Edits to a minibinder against a Paracoccus BLUF domain-containing protein

The target was a BLUF domain-containing protein from Paracoccus sp.

Target sequence: MLTLCHVVLYRSVAVLPAESEAERDMIRRARIKNRDLSVTGFLHREYDVYYQWFEGPGEKINDLMTVITADPRHSGVDILHRAANQPRRFADWAMGHSTTEHTSLFDWASQANVSLRRINPVQILDFLTRQAESQRAASQT

Starting minibinder sequence: MSELFDKKLDALLELMDEKGFLELYYVLLRIIDETDDPEVQKLAYRIYKRASKQRKKRYEEKKKKKK

This is the structural model for those sequences.
């Protein structure tokens, strides 16, 4: 597929308990679905809040956002960024996943002297990219 | 006093159910998004973090009872 995608970054409140079987099942099923849809991305859980970037064909991304917004496994979906004609950034990841056990987004932002007001999509994307790179490097050693 | 604040917060959190936690997270995220004061942001994040830890503790306790 071409490298130009529709992209979305959203935040939501996680209904599922962290590290529950239900959460693991959700992630597993999402990876299968994303592969089928040519969707890639990365999900970070900061305690009980999700931050997710995903990218892919515009029609598929729009359909996914409708399903995501209606999904009772989280609430308070807030779209932080949405754009067309963007490069694919997480091509190797049907859905990457990190938690505060890896690194805290808020601690990282505080150390970098980044304002938390109106969480900056560029900074969140940088954080997610770093998590993906860290996990890829660990798998290659 | 920081310790007294945390004790009062824990007592309040103990009275909450699952819906209460989710509503609290939404409110705290709105505060973080809308304030210009980094001290208010840090306080909201502190409350949010402590609530999430207590919610996780409750889940883990229920999981133990199933064993």
């Amino acid at each position: 597929m071409l490298t130009l995608c529709h992209v979305v970054l959203y935040r939501s409140v996680a209904v599922l308990p962290a590290e529950s079987e239900a959460e693991r099942d959700m992630i597993r099923r999402a990876r299968i679905k994303n592969r089928d849809l040519s969707v890639t991305g990365f999900l970070h859980r900061e305690y009980d809040v999700y931050y997710q970037w995903f990218e892919g064909p515009g029609e598929k991304i729009n359909d996914l956002m409708t399903v995501i917004t209606a999904d009772p496994r989280h609430s308070g979906v807030d779209i932080l960024h949405r754009a067309a004609n963007q490069p694919r950034r997480f091509a190797d990841w049907a859905m990457g996943h990190s938690t505060t056990e890896h690194t805290s987004l808020f601690d990282w932002a505080s150390q970098a002297n980044v304002s938390l007001r109106r969480i900056n999509p560029v900074q969140i994307l940088d954080f997610l990219t770093r998590q993906a790179e860290s996990q890829r490097a660990a798998s290659q050693t | 006093m920081s310790e007294l604040f945390d004790k009062k917060l824990d007592a309040l959190l103990e009275l909450m159910d699952e819906k209460g936690f989710l509503e609290l997270y939404y409110v705290l995220l709105r505060i973080i998004d809308e304030t210009d004061d980094p001290e208010v942001q840090k306080l909201a994040y502190r409350i949010y973090k402590r609530a999430s830890k207590q919610r996780k503790k409750r889940y883990e306790e229920k999981k133990k009872k199933k064993k």

Every structure and binding outcome described here was predicted by computation, and none was measured.

The first mutant put glutamate in place of Leu29, a helix 2 residue of the binder that lay against the target's Arg11 and Val49. Predicted binding stayed about level with the starting design, which remained the baseline. Glu29 formed a salt bridge with Arg11, but it lost Val49 and sat near the target's like-charged Asp78, and the binder shifted position. The gain and the costs may have cancelled.

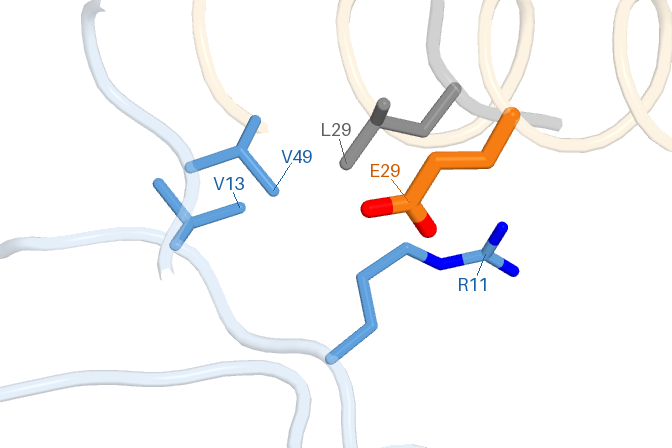
Glutamate (orange) in place of the binder's Leu29 (gray), with target residues Arg11, Val13 and Val49 in blue. Dashes in these pictures mark polar contacts in a single prediction; the text counts only contacts that most of the models share.

Leucine was tried in place of Asp33, which formed a salt bridge from helix 2 to the target's Arg11 while lying near the target's Asp78. This edit was predicted to diminish binding greatly. Leu33 still touched Arg11 but could not pair with its charge, which suggests that the salt bridge was worth more than relief from the neighboring acid.

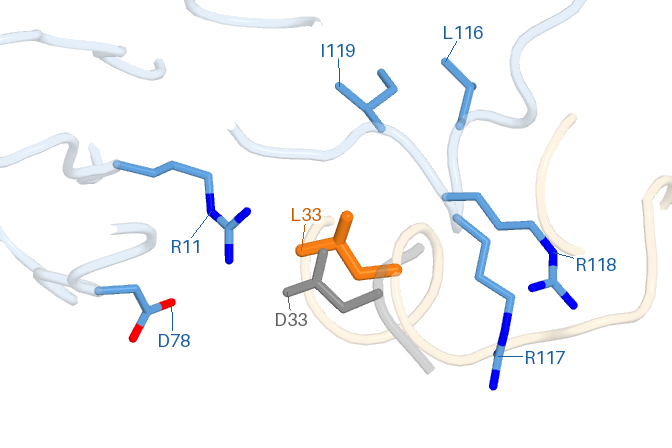
Leucine in place of Asp33, with the target's Arg11, Asp78 and Leu116 through Ile119.

A double mutant had tryptophan in place of Glu18 and asparagine in place of Tyr45. On helix 2, Glu18 had only grazed the target's Val15; on helix 3, Tyr45 had hydrogen-bonded to the target's Glu46 and Ser104 and rested against its Phe106. Together the edits were predicted to diminish binding. Trp18 bonded to the Val15 backbone and touched the target's Pro17, while Asn45 kept only the Phe106 contact. Losing the tyrosine's reach may have outweighed the gains, but neither edit was tested alone.

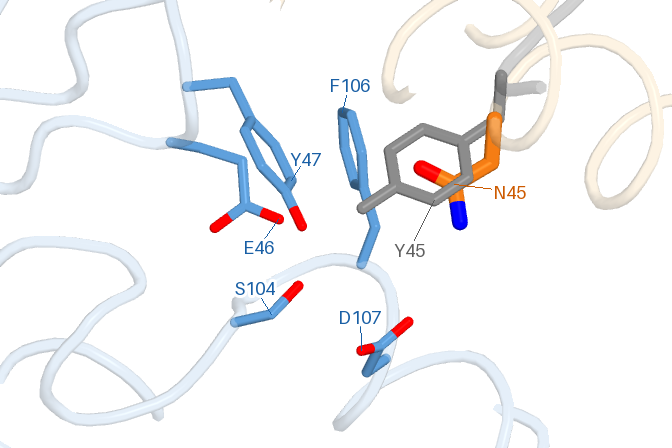
Asparagine in place of Tyr45, with the target's Glu46, Ser104 and Phe106.

Glutamine went in place of Glu34, a helix 2 residue in marginal contact with the target's Arg117. The prediction showed little change in binding. Gln34 made no lasting contact with the target, so the original charge probably contributed little.

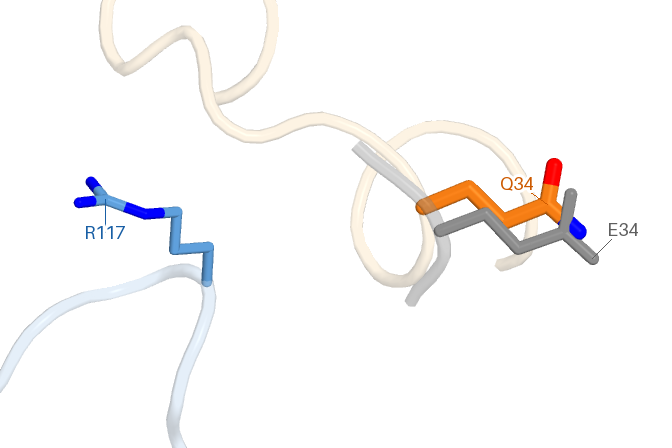
Glutamine in place of Glu34, with the target's Arg117.

The next mutant had phenylalanine in place of Tyr48 on helix 3. The tyrosine had lain against the target's Glu46, Tyr47 and Val49 and hydrogen-bonded to the target backbone at Glu46, Asp48 and Val49. The edit was predicted to boost binding, and this mutant became the baseline. Phe48 settled against the target's Val49 and Phe106, and the binder's Asp33 gained hydrogen bonds with the target's Arg117 and Arg118. A plain aromatic ring may suit this nonpolar patch better, with loss of the hydroxyl letting the binder seat itself differently.

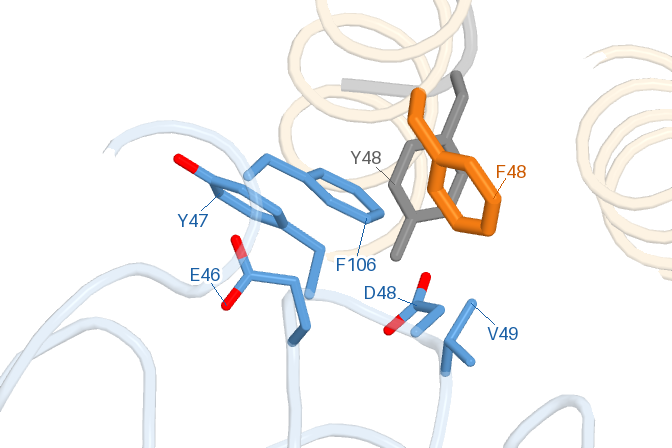
Phenylalanine in place of Tyr48, with the target's Glu46 through Val49 and Phe106.

Further along helix 3, tyrosine in place of Arg55 was combined with leucine in place of Lys56. Arg55 had formed a salt bridge with the target's Asp48 and hydrogen bonds to its backbone at Ala14 and Val15, despite the target's Arg45 nearby. Lys56 had paired with the target's Glu19. Predicted binding was sharply diminished. Both new side chains merely brushed the target, and the binder's Asp33 and Gln41 lost hydrogen bonds as well. Removing positive charges that faced target acids was the likely cause, though the share of each edit is unknown.

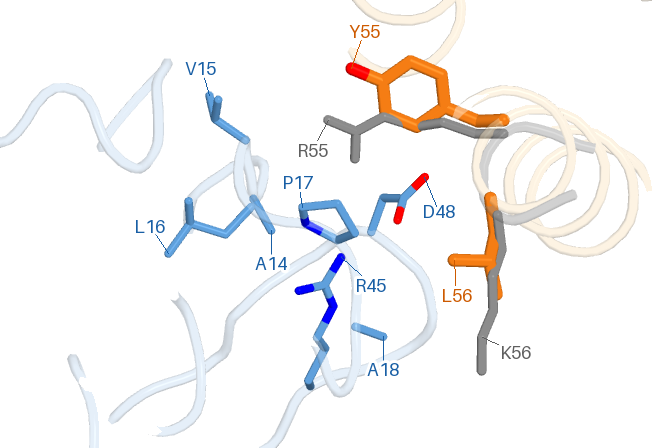
Tyrosine in place of Arg55 and leucine in place of Lys56, with the target's Ala14 through Ala18, Arg45 and Asp48.

Another helix 3 mutant carried leucine in place of Gln41 and arginine in place of Tyr45. Gln41 had hydrogen-bonded to the backbone of the target's Leu116, and Tyr45 had touched that leucine and the target's Phe106. The pair was predicted to diminish binding. Leu41 found no steady partner, while Arg45 met the target's Tyr47 and Phe106 and formed a salt bridge with its Asp107. Both positions, along with the binder's Ile32, lost contact with Leu116, and the new salt bridge apparently did not compensate.

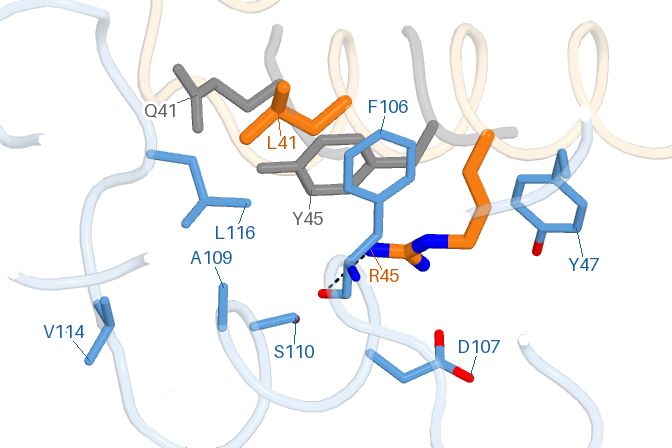
Arginine in place of Tyr45 and leucine in place of Gln41, with the target's Tyr47, Phe106, Asp107 and Leu116.

Tyrosine was put in place of Ile32, which leaned from helix 2 onto the target's Leu116. Binding was diminished in the prediction. Tyr32 contacted the target's Phe106 instead, and the binder's Arg30 lost a salt bridge with the target's Asp78. The ring may have been too bulky for the space beside Leu116.

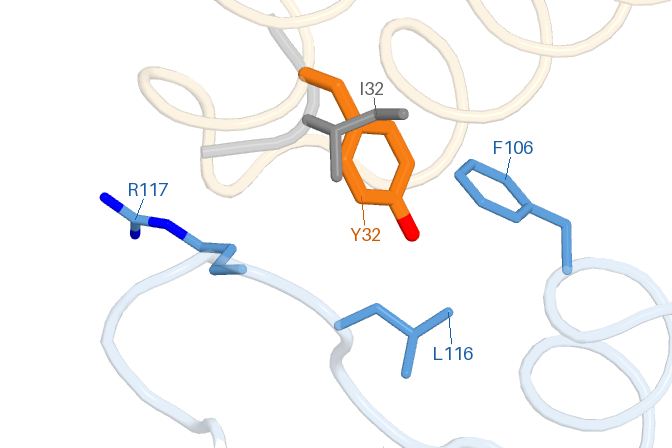
Tyrosine in place of Ile32, with the target's Phe106, Leu116 and Arg117.

On helix 3, threonine went in place of Ser52, which touched the target's Tyr47 and hydrogen-bonded to its Asp48. Predicted binding hardly moved, and serine was kept. Thr52 lay against both residues without the hydrogen bond, so its added methyl group may have offset the lost polar contact.

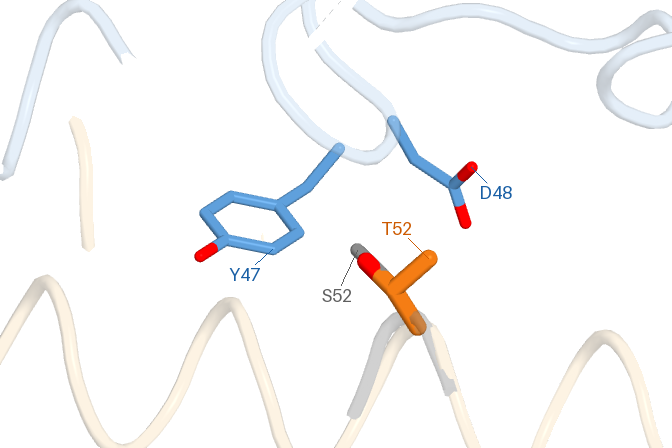
Threonine in place of Ser52, with the target's Tyr47 and Asp48.

Two helix 2 edits came together: isoleucine in place of Leu22 and histidine in place of Tyr26. In the baseline, Leu22 only skimmed the target's Val13, Ala14 and Val15, and Tyr26 scarcely reached Val13. The combination was predicted to boost binding and joined Phe48 in the new baseline. Ile22 fitted against both valines, while His26 touched Val13 and hydrogen-bonded to the target's Ser75. The binder's Arg30 also lost both attractive and repulsive charge contacts. A closer fit around Val13 plausibly explains the gain, but neither edit can be credited separately.

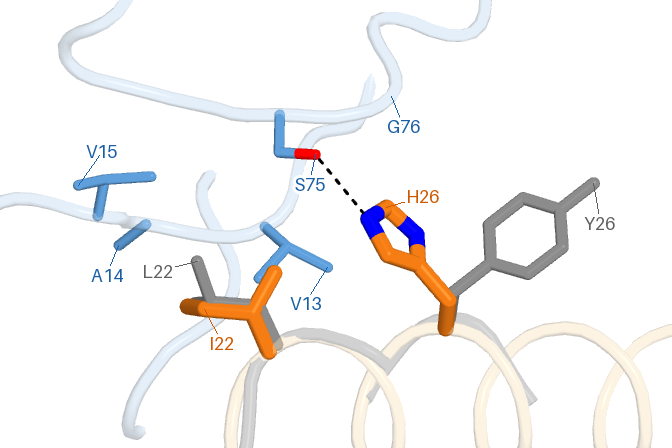
Isoleucine in place of Leu22 and histidine in place of Tyr26, with the target's Val13, Val15 and Ser75.

Proline was then tried in place of Ile32, which still rested on the target's Leu116. This was predicted to diminish binding. Pro32 made only faint contact with the target's Arg117 and Arg118, and the binder's Asp33 lost its salt bridge to the target's Arg11 and its backbone hydrogen bond to Arg117. Proline lacks the amide hydrogen that helices rely on, so it may have distorted this end of helix 2 besides giving up Leu116.

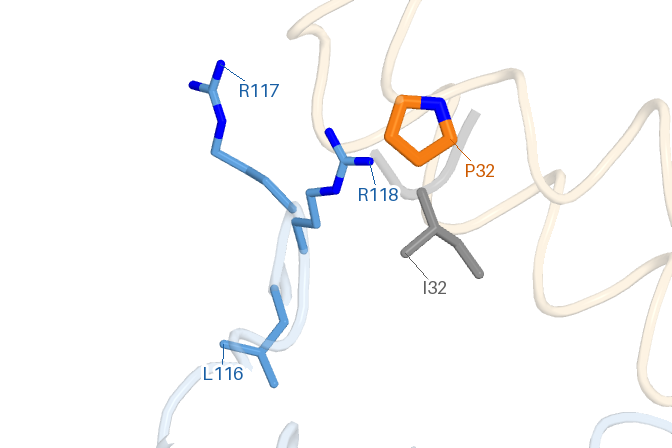
Proline in place of Ile32, with the target's Leu116, Arg117 and Arg118.

The following mutant had tyrosine in place of Asp33, which now combined its salt bridge to the target's Arg11 with hydrogen bonds to the target's Arg117 and Arg118. The edit diminished predicted binding. Tyr33 lay against the target's Arg11 and Leu116 and hydrogen-bonded to its Tyr51. As with leucine, a neutral side chain seemed a poor substitute for an acid among these arginines.

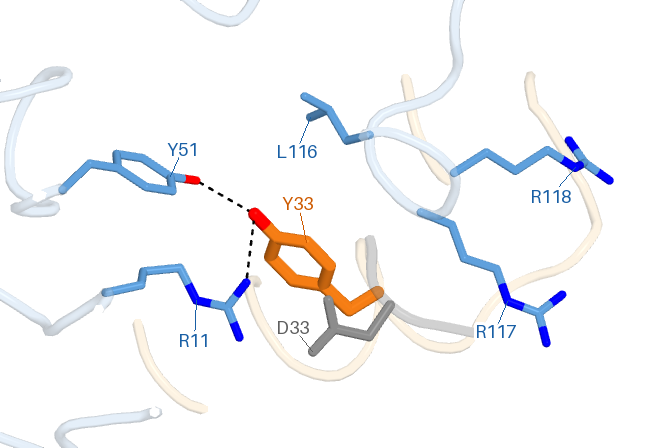
Tyrosine in place of Asp33, with the target's Arg11, Tyr51 and Leu116 through Arg118.

Proline in place of Met1 was paired with threonine in place of Ser52. Met1, at the binder's N terminus, had no regular target partner; Ser52 touched the target's Tyr47 and Asp48 and hydrogen-bonded to the latter's side chain and backbone. No appreciable change in binding was predicted, and the baseline stood. Pro1 stayed off the target, and Thr52 kept both neighbors without the hydrogen bonds, which suggests that those bonds were dispensable.

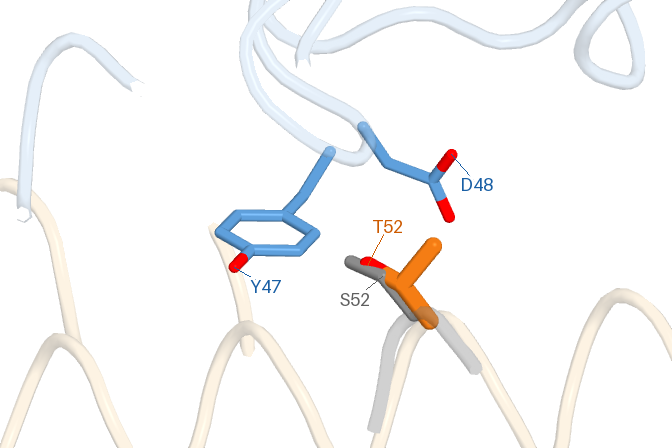
Threonine in place of Ser52, beside target residues Tyr47 and Asp48.

Threonine in place of Ser52 also appeared with glutamine in place of Lys67. Ser52 had the same contacts with the target's Tyr47 and Asp48, and the binder's C-terminal Lys67 had no steady ones. This mutant roughly matched the baseline in predicted binding and was not kept. Thr52 retained the hydrogen bond to the Asp48 backbone, while Gln67 remained outside the interface, where it probably had little influence.

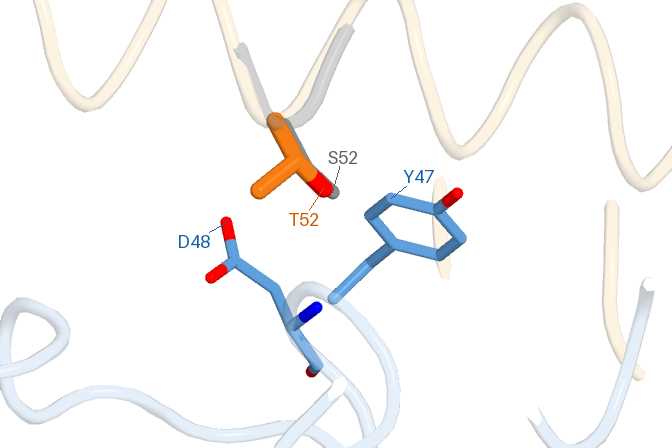
The target's Tyr47 and Asp48, with threonine in place of the binder's Ser52.

On helix 2, phenylalanine in place of Tyr25 came with serine in place of Asp33. Tyr25 had touched the target's Val13 and Asp48, hydrogen-bonding to the latter, and Asp33 had engaged the target's Arg11, Arg117 and Arg118. The two edits were predicted to diminish binding. Phe25 kept its neighbors but lost the hydrogen bond, Ser33 held no steady contact, and the binder's Asp36 and Gln41 lost bonds to the target's Ser115 and Leu116. Given the earlier edits at position 33, the missing acid was the likelier cause.

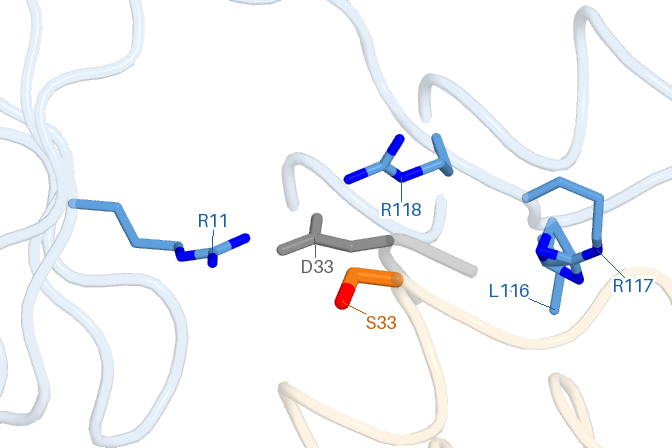
Serine in place of Asp33, with the target's Arg11 and Leu116 through Arg118.

Threonine in place of Ser52, the neighbor of the target's Tyr47 and Asp48, was next tested alone on this baseline. Predicted binding was again essentially unchanged, and serine stayed. Thr52 touched both residues and bonded to the backbone of Asp48 but not to its side chain. Either small hydroxyl residue appeared to fit.

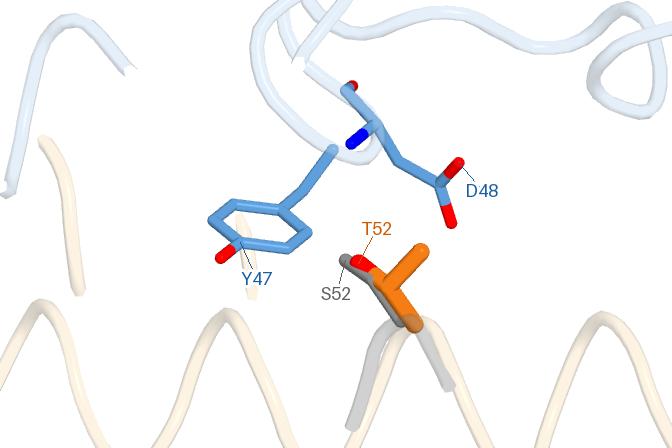
Threonine in place of Ser52, shown with Tyr47 and Asp48 of the target.

Phenylalanine in place of Tyr25 was combined with asparagine in place of Glu34. Tyr25 had lain against the target's Val13 and bonded to its Asp48, while Glu34 had just reached the target's Arg117. Binding was predicted to stay about the same, and neither edit was adopted. Phe25 still touched Val13 and Asp48, and Asn34 grazed Arg117. The tyrosine hydroxyl thus seemed expendable, which further implicated Ser33 in the earlier Phe25 mutant.

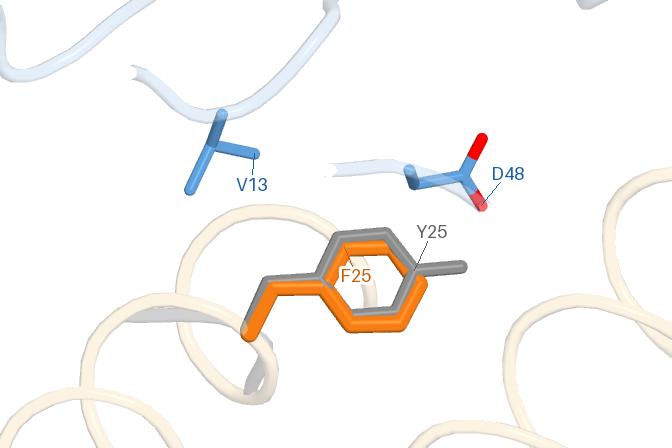
Phenylalanine in place of Tyr25, with the target's Val13 and Asp48.

Asparagine in place of Glu34, with its glancing contact to the target's Arg117, was also tried by itself. It left predicted binding much as it was, and the baseline held. Asn34 had no persistent target contact, consistent with a position at the edge of the interface.

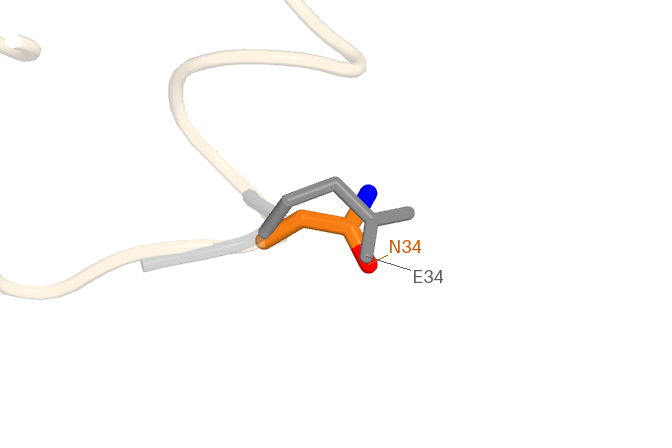
Asparagine in place of the binder's Glu34, with no target residue near enough to be drawn.

The best design overall carried isoleucine in place of Leu22, histidine in place of Tyr26 and phenylalanine in place of Tyr48. Together these edits were predicted to boost binding greatly over the starting design, and the interface was modelled with confidence.

Final minibinder sequence: MSELFDKKLDALLELMDEKGFIELYHVLLRIIDETDDPEVQKLAYRIFKRASKQRKKRYEEKKKKKK

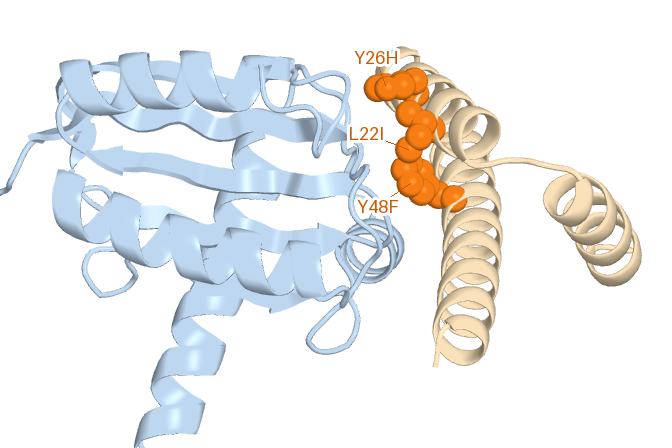
The whole final complex, with the target in pale blue, the binder in pale orange and the side chains that differ from the start as orange spheres.

The predictions favored a binder whose helices 2 and 3 fitted closely over the target's nonpolar patches. Binder position 48 did better with phenylalanine than tyrosine, facing the target's Val49 and Phe106. The binder's Ile22 and His26 were favored as a pair by the target's Val13, Val15 and Ser75, alongside an aromatic ring at position 25. The binder's Ile32, Gln41 and Tyr45 held the target's Leu116 with an aliphatic chain, a hydrogen bond and a ring, although the last two positions were edited only in double mutants.

The predictions also favored complementary charges around these patches: an acid at binder position 33 for the target's Arg11 and, judged as a pair, basic residues at 55 and 56 for the target's Asp48 and Glu19. Glutamate at binder position 29, amides at 34, threonine at 52 and the terminal edits made little difference. The changes to avoid were a neutral residue at 33, tyrosine or proline at 32, and the paired edits that removed Tyr45 or the charges at 55 and 56.